# Shaping a Helical Minibinder for an McjB-Type Domain

The target was a Microcin J25-processing protein McjB C-terminal domain-containing protein from Cyanophyceae. McjB proteins are best known for helping to mature the lasso peptide microcin J25. Structures and outcomes here are all computed; no experiment stands behind them.

Target sequence: MMQVIDKDSLPKVLMSNKVTKYSLNQDVYLFFQDEVAQLLDFRHGQFYGLDSIGTLMVSSVLEQGEAETVKSIAQSFGVTEKQISVDLVQLLQNLEQKKLIIAHNKENNFFFQLINNQKTKAVKIGESTFIWVCKKISVTTHQSLNKSQTPSRQTIELLLTLSWISFRLLGWSRTISLWQNWHQHSEENETSDHQEVIKEVDQVVREAAAWKLFLPMVCKERALVGYHILRTFYGLPANLIVGIDHYPFQIHAWVECNDMIVTDDPEHCEPFIPVIRHS

Starting binder, a minibinder of 69 residues: MKLKYKKSEKERRKFYRKHRKEFDKFIKENFPLYGLIEFSPETLYKYLKTNGMSKEILEEFEKLYLEEK

Backbone model:
């Protein structure tokens, strides 16, 4: 069973006098296999490998910061703190250059703080506007739809388009959180043919996504929309699964509902290692 | 350098599955100390070629992709 380390569960600061603290960037995940780690950059669909010592360095820096990491590793391996510090600084610079980690400085330069507020303000307004639009569409959609019927093709195409925009604007985790807020708890229909509903949703979503939109639709948009429809329109216990394949270094997303694969073929999904499950 | 797709995704996936054990072993044995390796078809091909993976596998890899000029 593989473990996924959610960056939101990492301690931000334990106890530090004057230590730079680090966190993984948004939608970057640390995935462990055989005690070595990979950094999974879901923003760009890129994987990065670390060796065993690099894994220890990154894990320790995220937990306790740079200074404590240098001390801990130097003591554990009987080497100088100077040598470990040089190696760690080089690794951190590489990770920061690739925007895989974020340094948190305690000292703020007033000029830097002013500039950073300006840079993020326009992005935050755009994101807030998009989120507001999505909430308006969600309310309208619920009021106009019969929960026991499959949505129209036009509705599914709209949802696919919104998912495409959402992934590009907000990234993976914020998109999924936004769309989970659209869930309404529906009573499960115990008399319905759950397998027939699941197969119908699978077919309709895949057909709508195969429609050649101006925008290139891929597995994540299909999966998000299928997950949303099954949960919101039918109240079924769908799970959004994100998996990885080391060769050819791909991220793949699909839906599992009542032990059935949805939005993709089971054969295509089988080689992927699930790393994230959204219920 | 960027690799263009010459073969379908199914054919590329079949190649990777055929050689998965050899790739896993090769990467583990040749991983740079303190290094950060970006995994992509381009970096994998370059890494295999630089570190002397068998010519048979490299030729098979080359049949799957075209190098962009």
């Amino acid at each position: 069973m593989m473990q996924v380390i959610d960056k939101d569960s990492l301690p931000k600061v334990l106890m530090s006098n004057k230590v730079t603290k680090y966190s993984l960037n948004q939608d970057v995940y640390l995935f462990f296999q055989d005690e070595v780690a990979q950094l999974l950059d879901f923003r760009h669909g890129q994987f990065y490998g670390l060796d065993s010592i690099g894994t220890l360095m990154v894990s320790s820096v995220l937990e306790q910061g740079e200074a404590e990491t240098v001390k801990s590793i130097a003591q554990s391996f009987g080497v100088t703190e100077k040598q470990i510090s040089v190696d760690l600084v080089q690794l951190l610079q590489n990770l920061e250059q690739k925007k895989l980690i974020i340094a948190h400085n305690k000292e703020n330069n007033f000029f830097f703080q002013l500039i950073n507020n300006q840079k993020t303000k326009a992005v935050k307004i755009g994101e807030s506007t998009f989120i507001w639009v999505c909430k308006k569409i969600s309310v309208t959609t619920h009021q106009s739809l019969n929960k026991s019927q499959t949505p129209s093709r036009q509705t599914i195409e709209l949802l696919l388009t919104l998912s495409w925009i959402s992934f590009r604007l907000l990234g993976w985790s914020r998109t999924i959180s936004l769309w989970q807020n659209w869930h309404q708890h529906s009573e499960e229909n115990e008399t319905s043919d759950h397998q027939e509903v699941i197969k119908e949703v699978d077919q309709v979503v895949r057909e709508a996504a195969a429609w050649k939109l101006f925008l290139p639709m891929v597995c994540k948009e299909r999966a998000l929309v299928g997950y949303h429809i099954l949960r919101t329109f039918y109240g079924l216990p769908a799970n959004l699964i994100v998996g990885i394949d080391h060769y050819p270094f791909q991220i793949h997303a699909w839906v599992e509902c009542n032990d059935m694969i949805v939005t993709d073929d089971p054969e295509h999904c089988e080689p992927f290692i699930p790393v994230i499950r959204h219920s | 350098m960027k690799l263009k797709y010459k073969k379908s995704e199914k054919e590329r996936r079949k190649f990777y599955r055929k050689h998965r054990k050899e790739f896993d072993k090769f990467i583990k044995e040749n991983f740079p100390l303190y290094g950060l390796i970006e995994f992509s078809p381009e970096t994998l091909y370059k890494y295999l070629k630089t570190n002397g993976m068998s010519k048979e596998i490299l030729e098979e890899f080359e049949k799957l992709y075209l190098e962009e000029k």

## The starting design and how it sat

The binder's long first helix lay along a target segment running from D245 to Q250, with P271 and F272 close by. On that helix, E9 and R13 hydrogen-bonded to target Q250, R20 formed a salt bridge with D245, and Y16 packed on Y247 and P248.

Farther along, a loop and short strand met the target strand from Q46 to L50. Binder I37 and F39 paired with G49 and F47 backbone to backbone, L36 reached the target helix holding L91, N94, L95 and K98, and L44 on the second helix rested against F249.

## Trial 1: R13Y, Y16H, I27T

All three mutations fell on the first helix, where I27 had only grazed Y247. The variant was far inferior by the score, and the parent sequence stayed. No reliable pose emerged, so the new contacts are unknown. R13 had supplied a hydrogen bond to Q250 and Y16 an aromatic face to Y247 and P248; a smaller, more polar histidine probably suited that greasy contact less well.

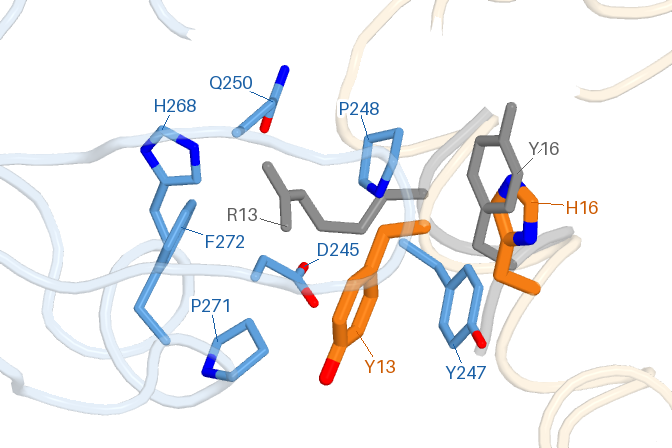
R13Y and Y16H laid onto the earlier design's pose near target Y247, P248, Q250 and F272, with old side chains gray, new ones orange and target residues blue. Only one of the repeated predictions is pictured each time, with dashes for its possible hydrogen bonds; only those that persist from model to model count as bonds in the text.

## Trial 2: R13Y, L33K, E38I

R13Y returned, joined by L33K in the loop and E38I on the strand. The modelled interaction became much weaker, and the parent sequence was kept. Again the variant had no trustworthy pose. In the parent, E38 hydrogen-bonded to target Q46 and lay on Y48, while L33 made only slight contact with D51 and I53. Isoleucine's side chain cannot hydrogen-bond, a plausible part of the loss, though the three changes cannot be separated.

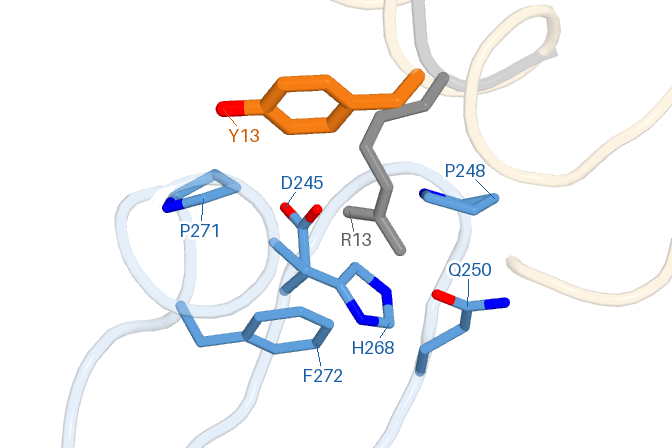
R13Y laid onto the earlier design's pose beside target D245, P248, Q250 and F272.

## Trial 3: R17L, F39W, L44I

These mutations touched the first helix, the loop after the strand and the second helix. The variant was inferior by the score, so the parent sequence stood. R17 had packed on P271, F39 on F47, Y48, G49 and F249, and L44 on F249. The variant's own contacts could not be placed with confidence. Tryptophan's extra bulk may have fitted poorly at position 39, but no single change can be blamed.

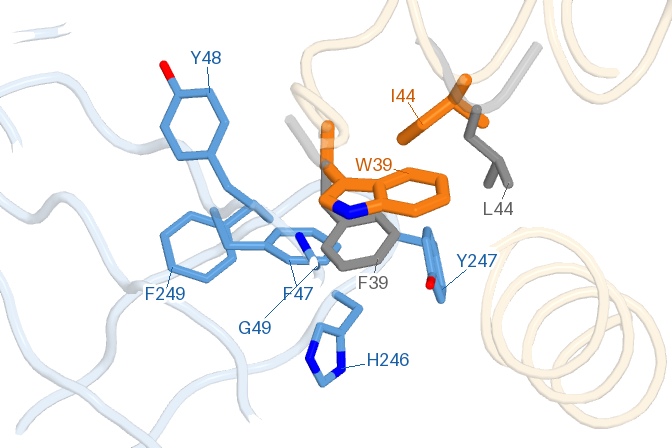
F39W and L44I near target F47, Y48, Y247 and F249.

## Trial 4: R17L, E38D, F39A

R17L came back, now with a shorter acid at 38 and a bare methyl group at 39. By the score this was far inferior, and the parent sequence did not change. The model offered no dependable pose. Alanine has no ring to cover F47, Y48 and F249 as F39 had done, which probably hurt, although R17L and E38D may have contributed.

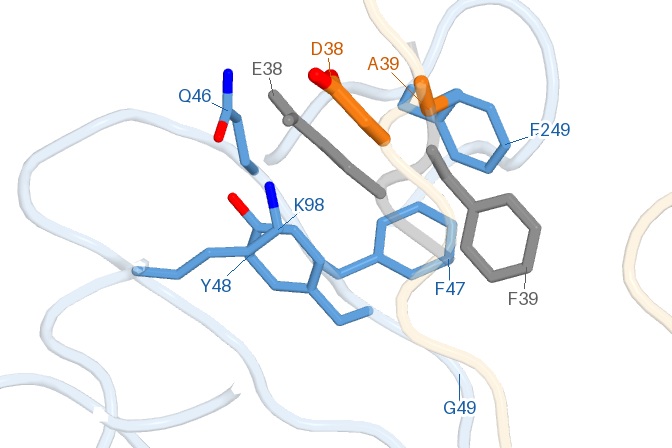
E38D and F39A near target Q46, F47, Y48 and F249.

## Trial 5: Y34D, L36I

Y34D altered the loop before the strand, and L36I the strand itself. The modelled interaction grew stronger, and the variant became the parent sequence. Y34 had packed on target I53, M57 and D87, with its backbone hydrogen-bonded to D51; D34 instead hydrogen-bonded to N94. I36 kept Y48, L50 and K98 but gave up N94 and L95. A compact, polar aspartate probably suited the polar N94. The gain came despite the loss of R20's salt bridge with D245 and E38's hydrogen bond to Q46.

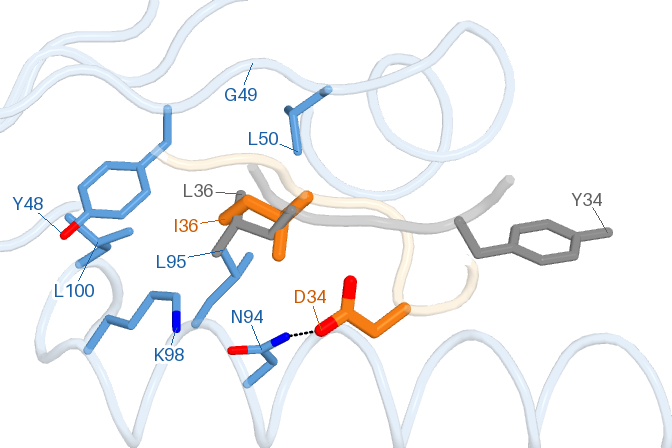
Y34D and L36I near target Y48, L50, N94, L95 and K98.

## Trial 6: E9Q, R13L, R20L, I37V

Three mutations lay on the first helix and one, I37V, on the strand. The variant was far inferior by the score, leaving the parent sequence in place. In that parent, R13 formed a salt bridge with D245 and a hydrogen bond to Q250, R20 packed on Y247, and E9 was only near Q250. I37 paired with G49 through its backbone. No confident pose was available, but removing two positive charges near the acidic D245 likely cost something.

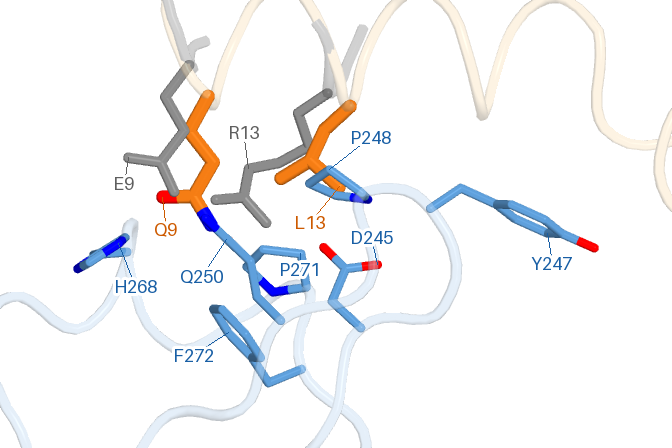
E9Q and R13L laid onto the earlier design's pose near target D245, P248, Q250 and F272.

## Trial 7: Y5P, E9Y, I37L, F39Y

Y5P sat in the loop leading to the first helix, away from the target; E9Y was on that helix, I37L on the strand and F39Y in the loop beyond. The modelled interaction was stronger, and the variant was carried forward. Y9 hydrogen-bonded to D245 and packed on P248, Q250 and F272, where E9 had done little. L37 preserved the pairing with G49, and Y39 that with F47, while also reaching H246. Tyrosine's mix of ring and hydroxyl plausibly suited position 9, though the mutations were not tested apart.

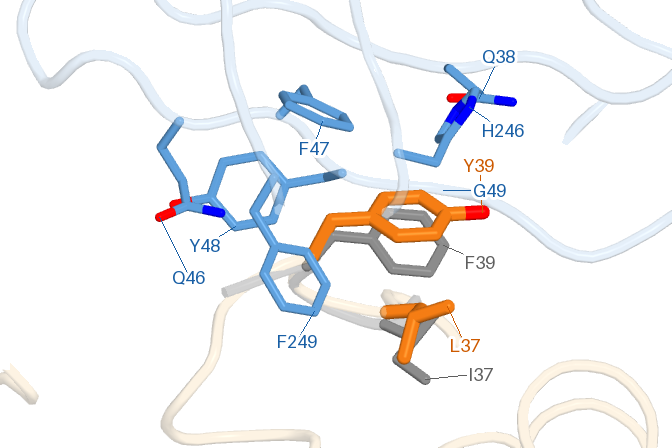
I37L and F39Y near target Q46, F47, Y48, H246 and F249.

## Trial 8: Y39D, K55E

Y39D changed the loop contact just described, while K55E lay on the third helix, clear of the target. The variant proved far inferior by the score, and the parent sequence remained. Y39 had packed on F47, Y48, H246 and F249; the variant had no reliable pose. A small, charged aspartate would be expected to sit badly among those rings. K55 touched nothing on the target, so Y39D is the likelier cause, but not a proven one.

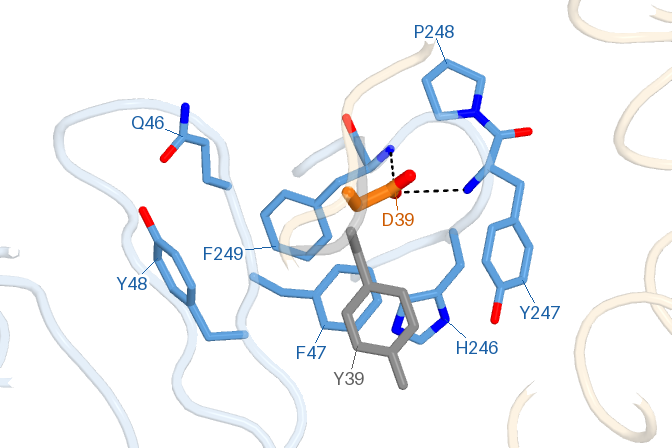
Y39D near target F47, Y48, H246 and F249.

## Trial 9: R12Q, F31R, S40R, P41K

The mutations spanned the first helix, the loop before the strand, the loop after it and the start of the second helix. The modelled interaction weakened, and the parent sequence was retained. Q12 lost R12's packing on P248, R31 kept D51 but lost L50, and K41 had only a faint touch on F249, where P41 had packed. S40 had made little contact, and R40 made little too. Swapping nonpolar side chains for charged ones beside L50 and F249 probably did not help.

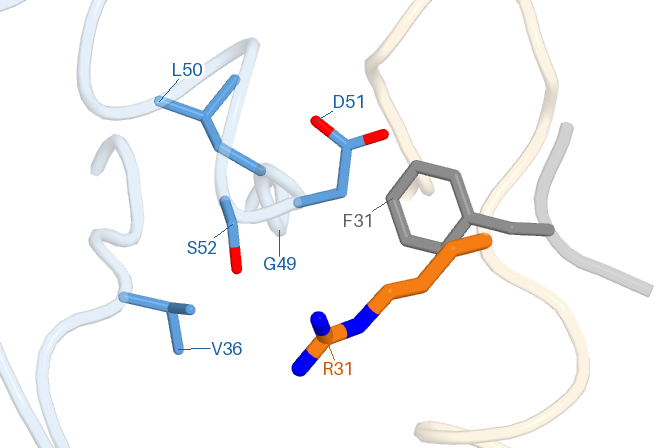
F31R near target G49, L50 and D51.

## Trial 10: R17K, F31G

R17K kept a positive charge on the first helix, whereas F31G stripped the loop residue of its side chain. This variant was far inferior by the score, and the parent sequence held. R17 had formed a salt bridge with D245 and, through its side chain, a hydrogen bond to the backbone of Y247; K17 made no steady contact. G31 likewise lost L50 and D51. The shared charge did not rescue position 17, perhaps because lysine has fewer hydrogen-bonding groups than arginine.

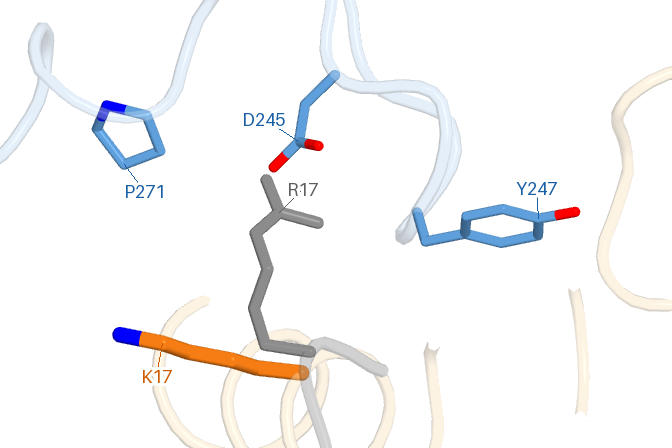
R17K near target D245, Y247 and P271.

## Trial 11: S40T, T43V, E68V

S40T was in the loop after the strand, T43V on the second helix and E68V near the chain's end. The modelled interaction became stronger, and these changes joined the parent sequence. None of the three gained a substantial contact: T40 only brushed Q46, and V43 and V68 stayed clear of the target. Elsewhere, E38 gained a salt bridge with K98, and F31 packed on G49. The contacts do not show how the mutations produced the gain.

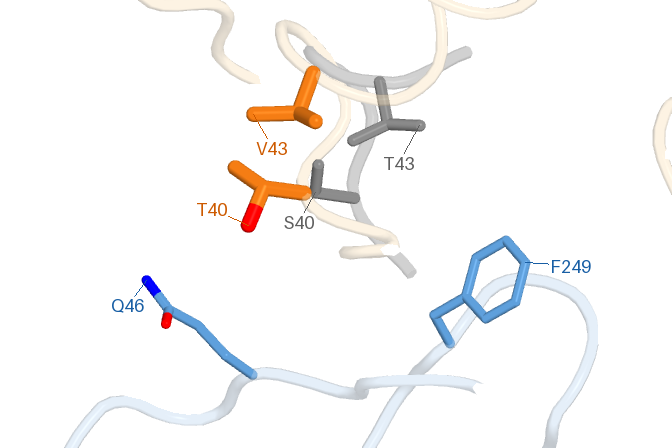
S40T and T43V near target Q46 and F249.

## Trial 12: R12N, Y16W, F31K, E38D

Two mutations fell on the first helix, one in the loop and one on the strand. By the score the variant was far inferior, and the parent sequence stayed. R12 had packed on P248, Y16 on Y247, P248 and F249, F31 on G49, L50 and D51, and E38 had its salt bridge with K98. With no confident pose, the fate of these contacts is unknown. The larger tryptophan may have been too bulky at 16, but four changes obscure the cause.

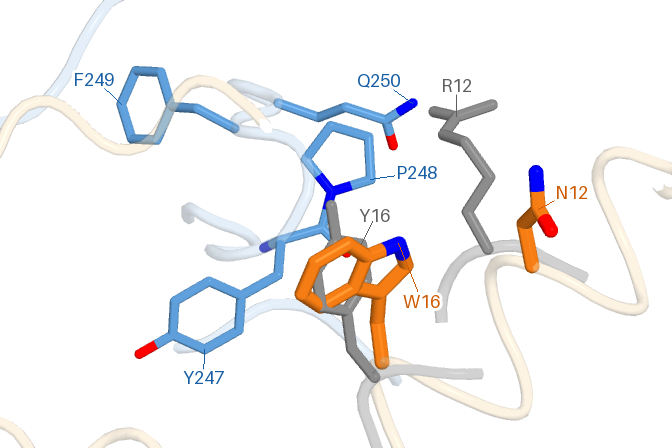
R12N and Y16W near target Y247, P248, F249 and Q250.

## Trial 13: Y16F, L48M, N51Y

Y16F was on the first helix; L48M and N51Y were on the second, off the interface. The modelled interaction was stronger, making this the new parent sequence. F16 kept all of Y16's packing on Y247, P248 and F249. Losing a hydroxyl that had shown no hydrogen bond to the target probably suited this nonpolar patch. R12 also gained a side-chain hydrogen bond to the backbone of P248, though the credit cannot be divided.

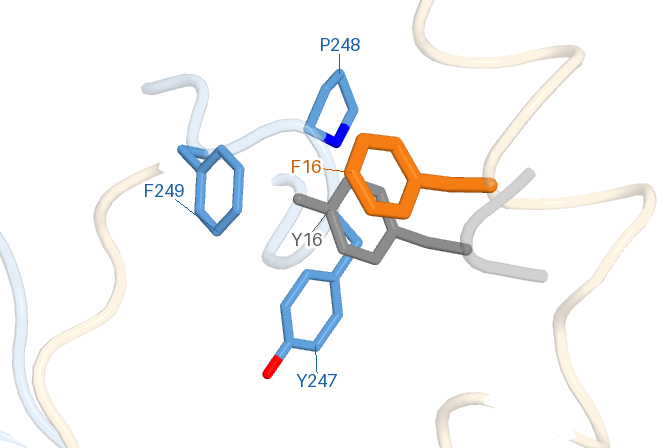
Y16F near target Y247, P248 and F249.

## Trial 14: H19Y, F23L, E42D

H19Y and F23L were on the first helix and E42D on the second. The variant was far inferior by the score, and the parent sequence survived. None of these positions steadily touched the target before or after. Contacts lost elsewhere included R12's hydrogen bond to P248 and E38's salt bridge with K98, but nothing in the contacts explains why these mutations would cause that.

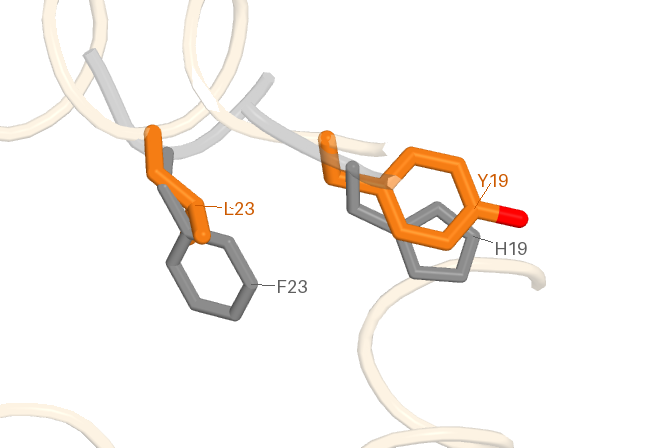
H19Y and F23L, with no target residue close enough to be drawn.

## Trial 15: R13K, E38I, L44E

The mutations lay on the first helix, the strand and the second helix. The modelled interaction became much weaker, and the parent sequence was kept. K13 gained a salt bridge with D245, but R17 lost its own. I38 still packed on Y48 and K98 without the salt bridge, and E44 kept Y247 but lost F249. A charged glutamate was probably a poor match for that aromatic ring.

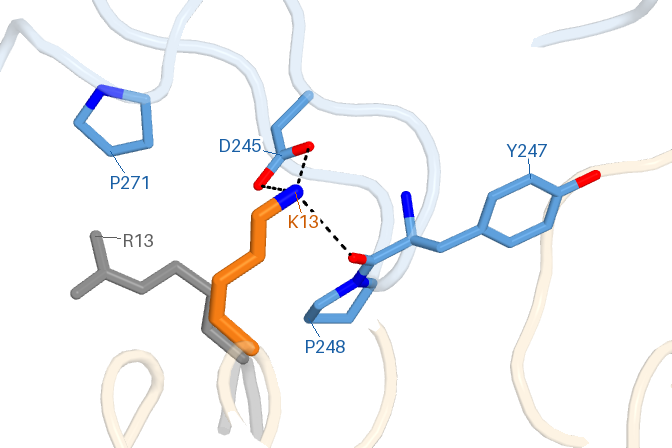
R13K near target D245, Y247, P248 and P271.

## Trial 16: L66V, K69E

Both mutations were in the tail, away from the target. The two sequences scored about the same, and the parent sequence was retained. Neither position had a steady target contact before or after, which fits the lack of any clear effect.

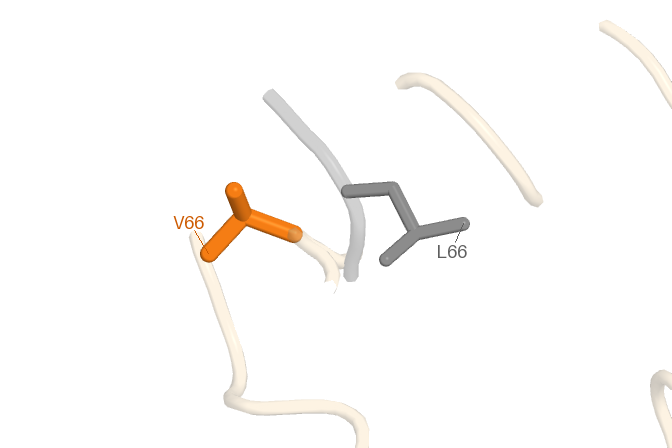
L66V, with no target residue close enough to be drawn.

## Trial 17: Y9P, R13F, E38Q, L44F

Y9P and R13F changed the first helix, E38Q the strand and L44F the second helix. The variant was far inferior by the score, so the parent sequence stayed. P9 lost every contact Y9 had made, including the hydrogen bond to D245. F13 kept P271 but not P248, and Q38 exchanged the K98 salt bridge for hydrogen bonds to Q46 and Y48. F44 still packed on Y247 and F249. Proline, which tends to disrupt helices and has no aromatic ring, was probably costly at 9.

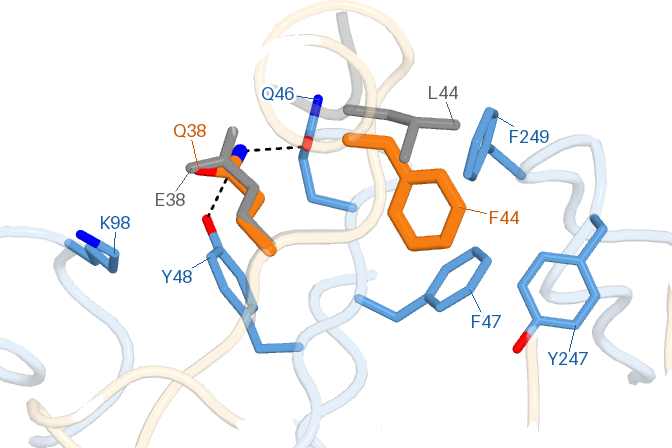
E38Q and L44F near target Q46, Y48, K98, Y247 and F249.

## The final design

The best design was the parent sequence set by Y16F, L48M and N51Y, and it was far superior to the start by the score.

Final binder sequence: MKLKPKKSYKERRKFFRKHRKEFDKFIKENFPLDGILEYTPEVLYKYMKTYGMSKEILEEFEKLYLEVK

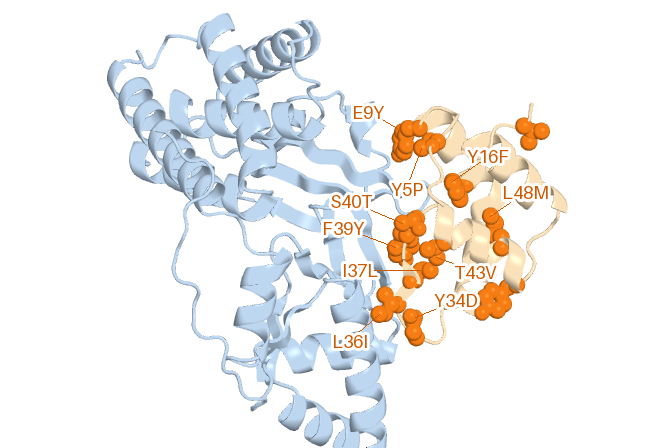
The whole final complex, with the target pale blue, the binder pale orange and side chains that differ from the start shown as orange spheres.

## What this target wants from a binder

The predictions favor a first helix that sets aromatic side chains against the target's D245 to Q250 segment. Tyrosine served at 9, where it met both D245 and nonpolar neighbors, and phenylalanine at 16, among Y247, P248 and F249. Arginines at 12, 13 and 17 complemented D245 and the backbone nearby. Every replacement tried at these three positions came in a losing set, even lysine at 13 and 17, though always alongside other mutations.

On the strand and its flanking loops, the predictions favor aspartate at 34, isoleucine at 36 and leucine at 37, whose backbone pairs with G49. They also favor glutamate at 38, facing K98, and an aromatic residue at 39. Tyrosine there belonged to a winning set, while tryptophan, alanine and aspartate belonged to losing ones. Phenylalanine at 31 and leucine at 44 are best kept, since no substitute appeared in a better design.

What to avoid, with the same caution about combined changes, is charge against L50 or F249, proline at 9, and histidine or tryptophan at 16. Distance from the interface is no guarantee of safety either: the tail tolerated change, but mutations at 19, 23 and 42 together came with a large predicted loss.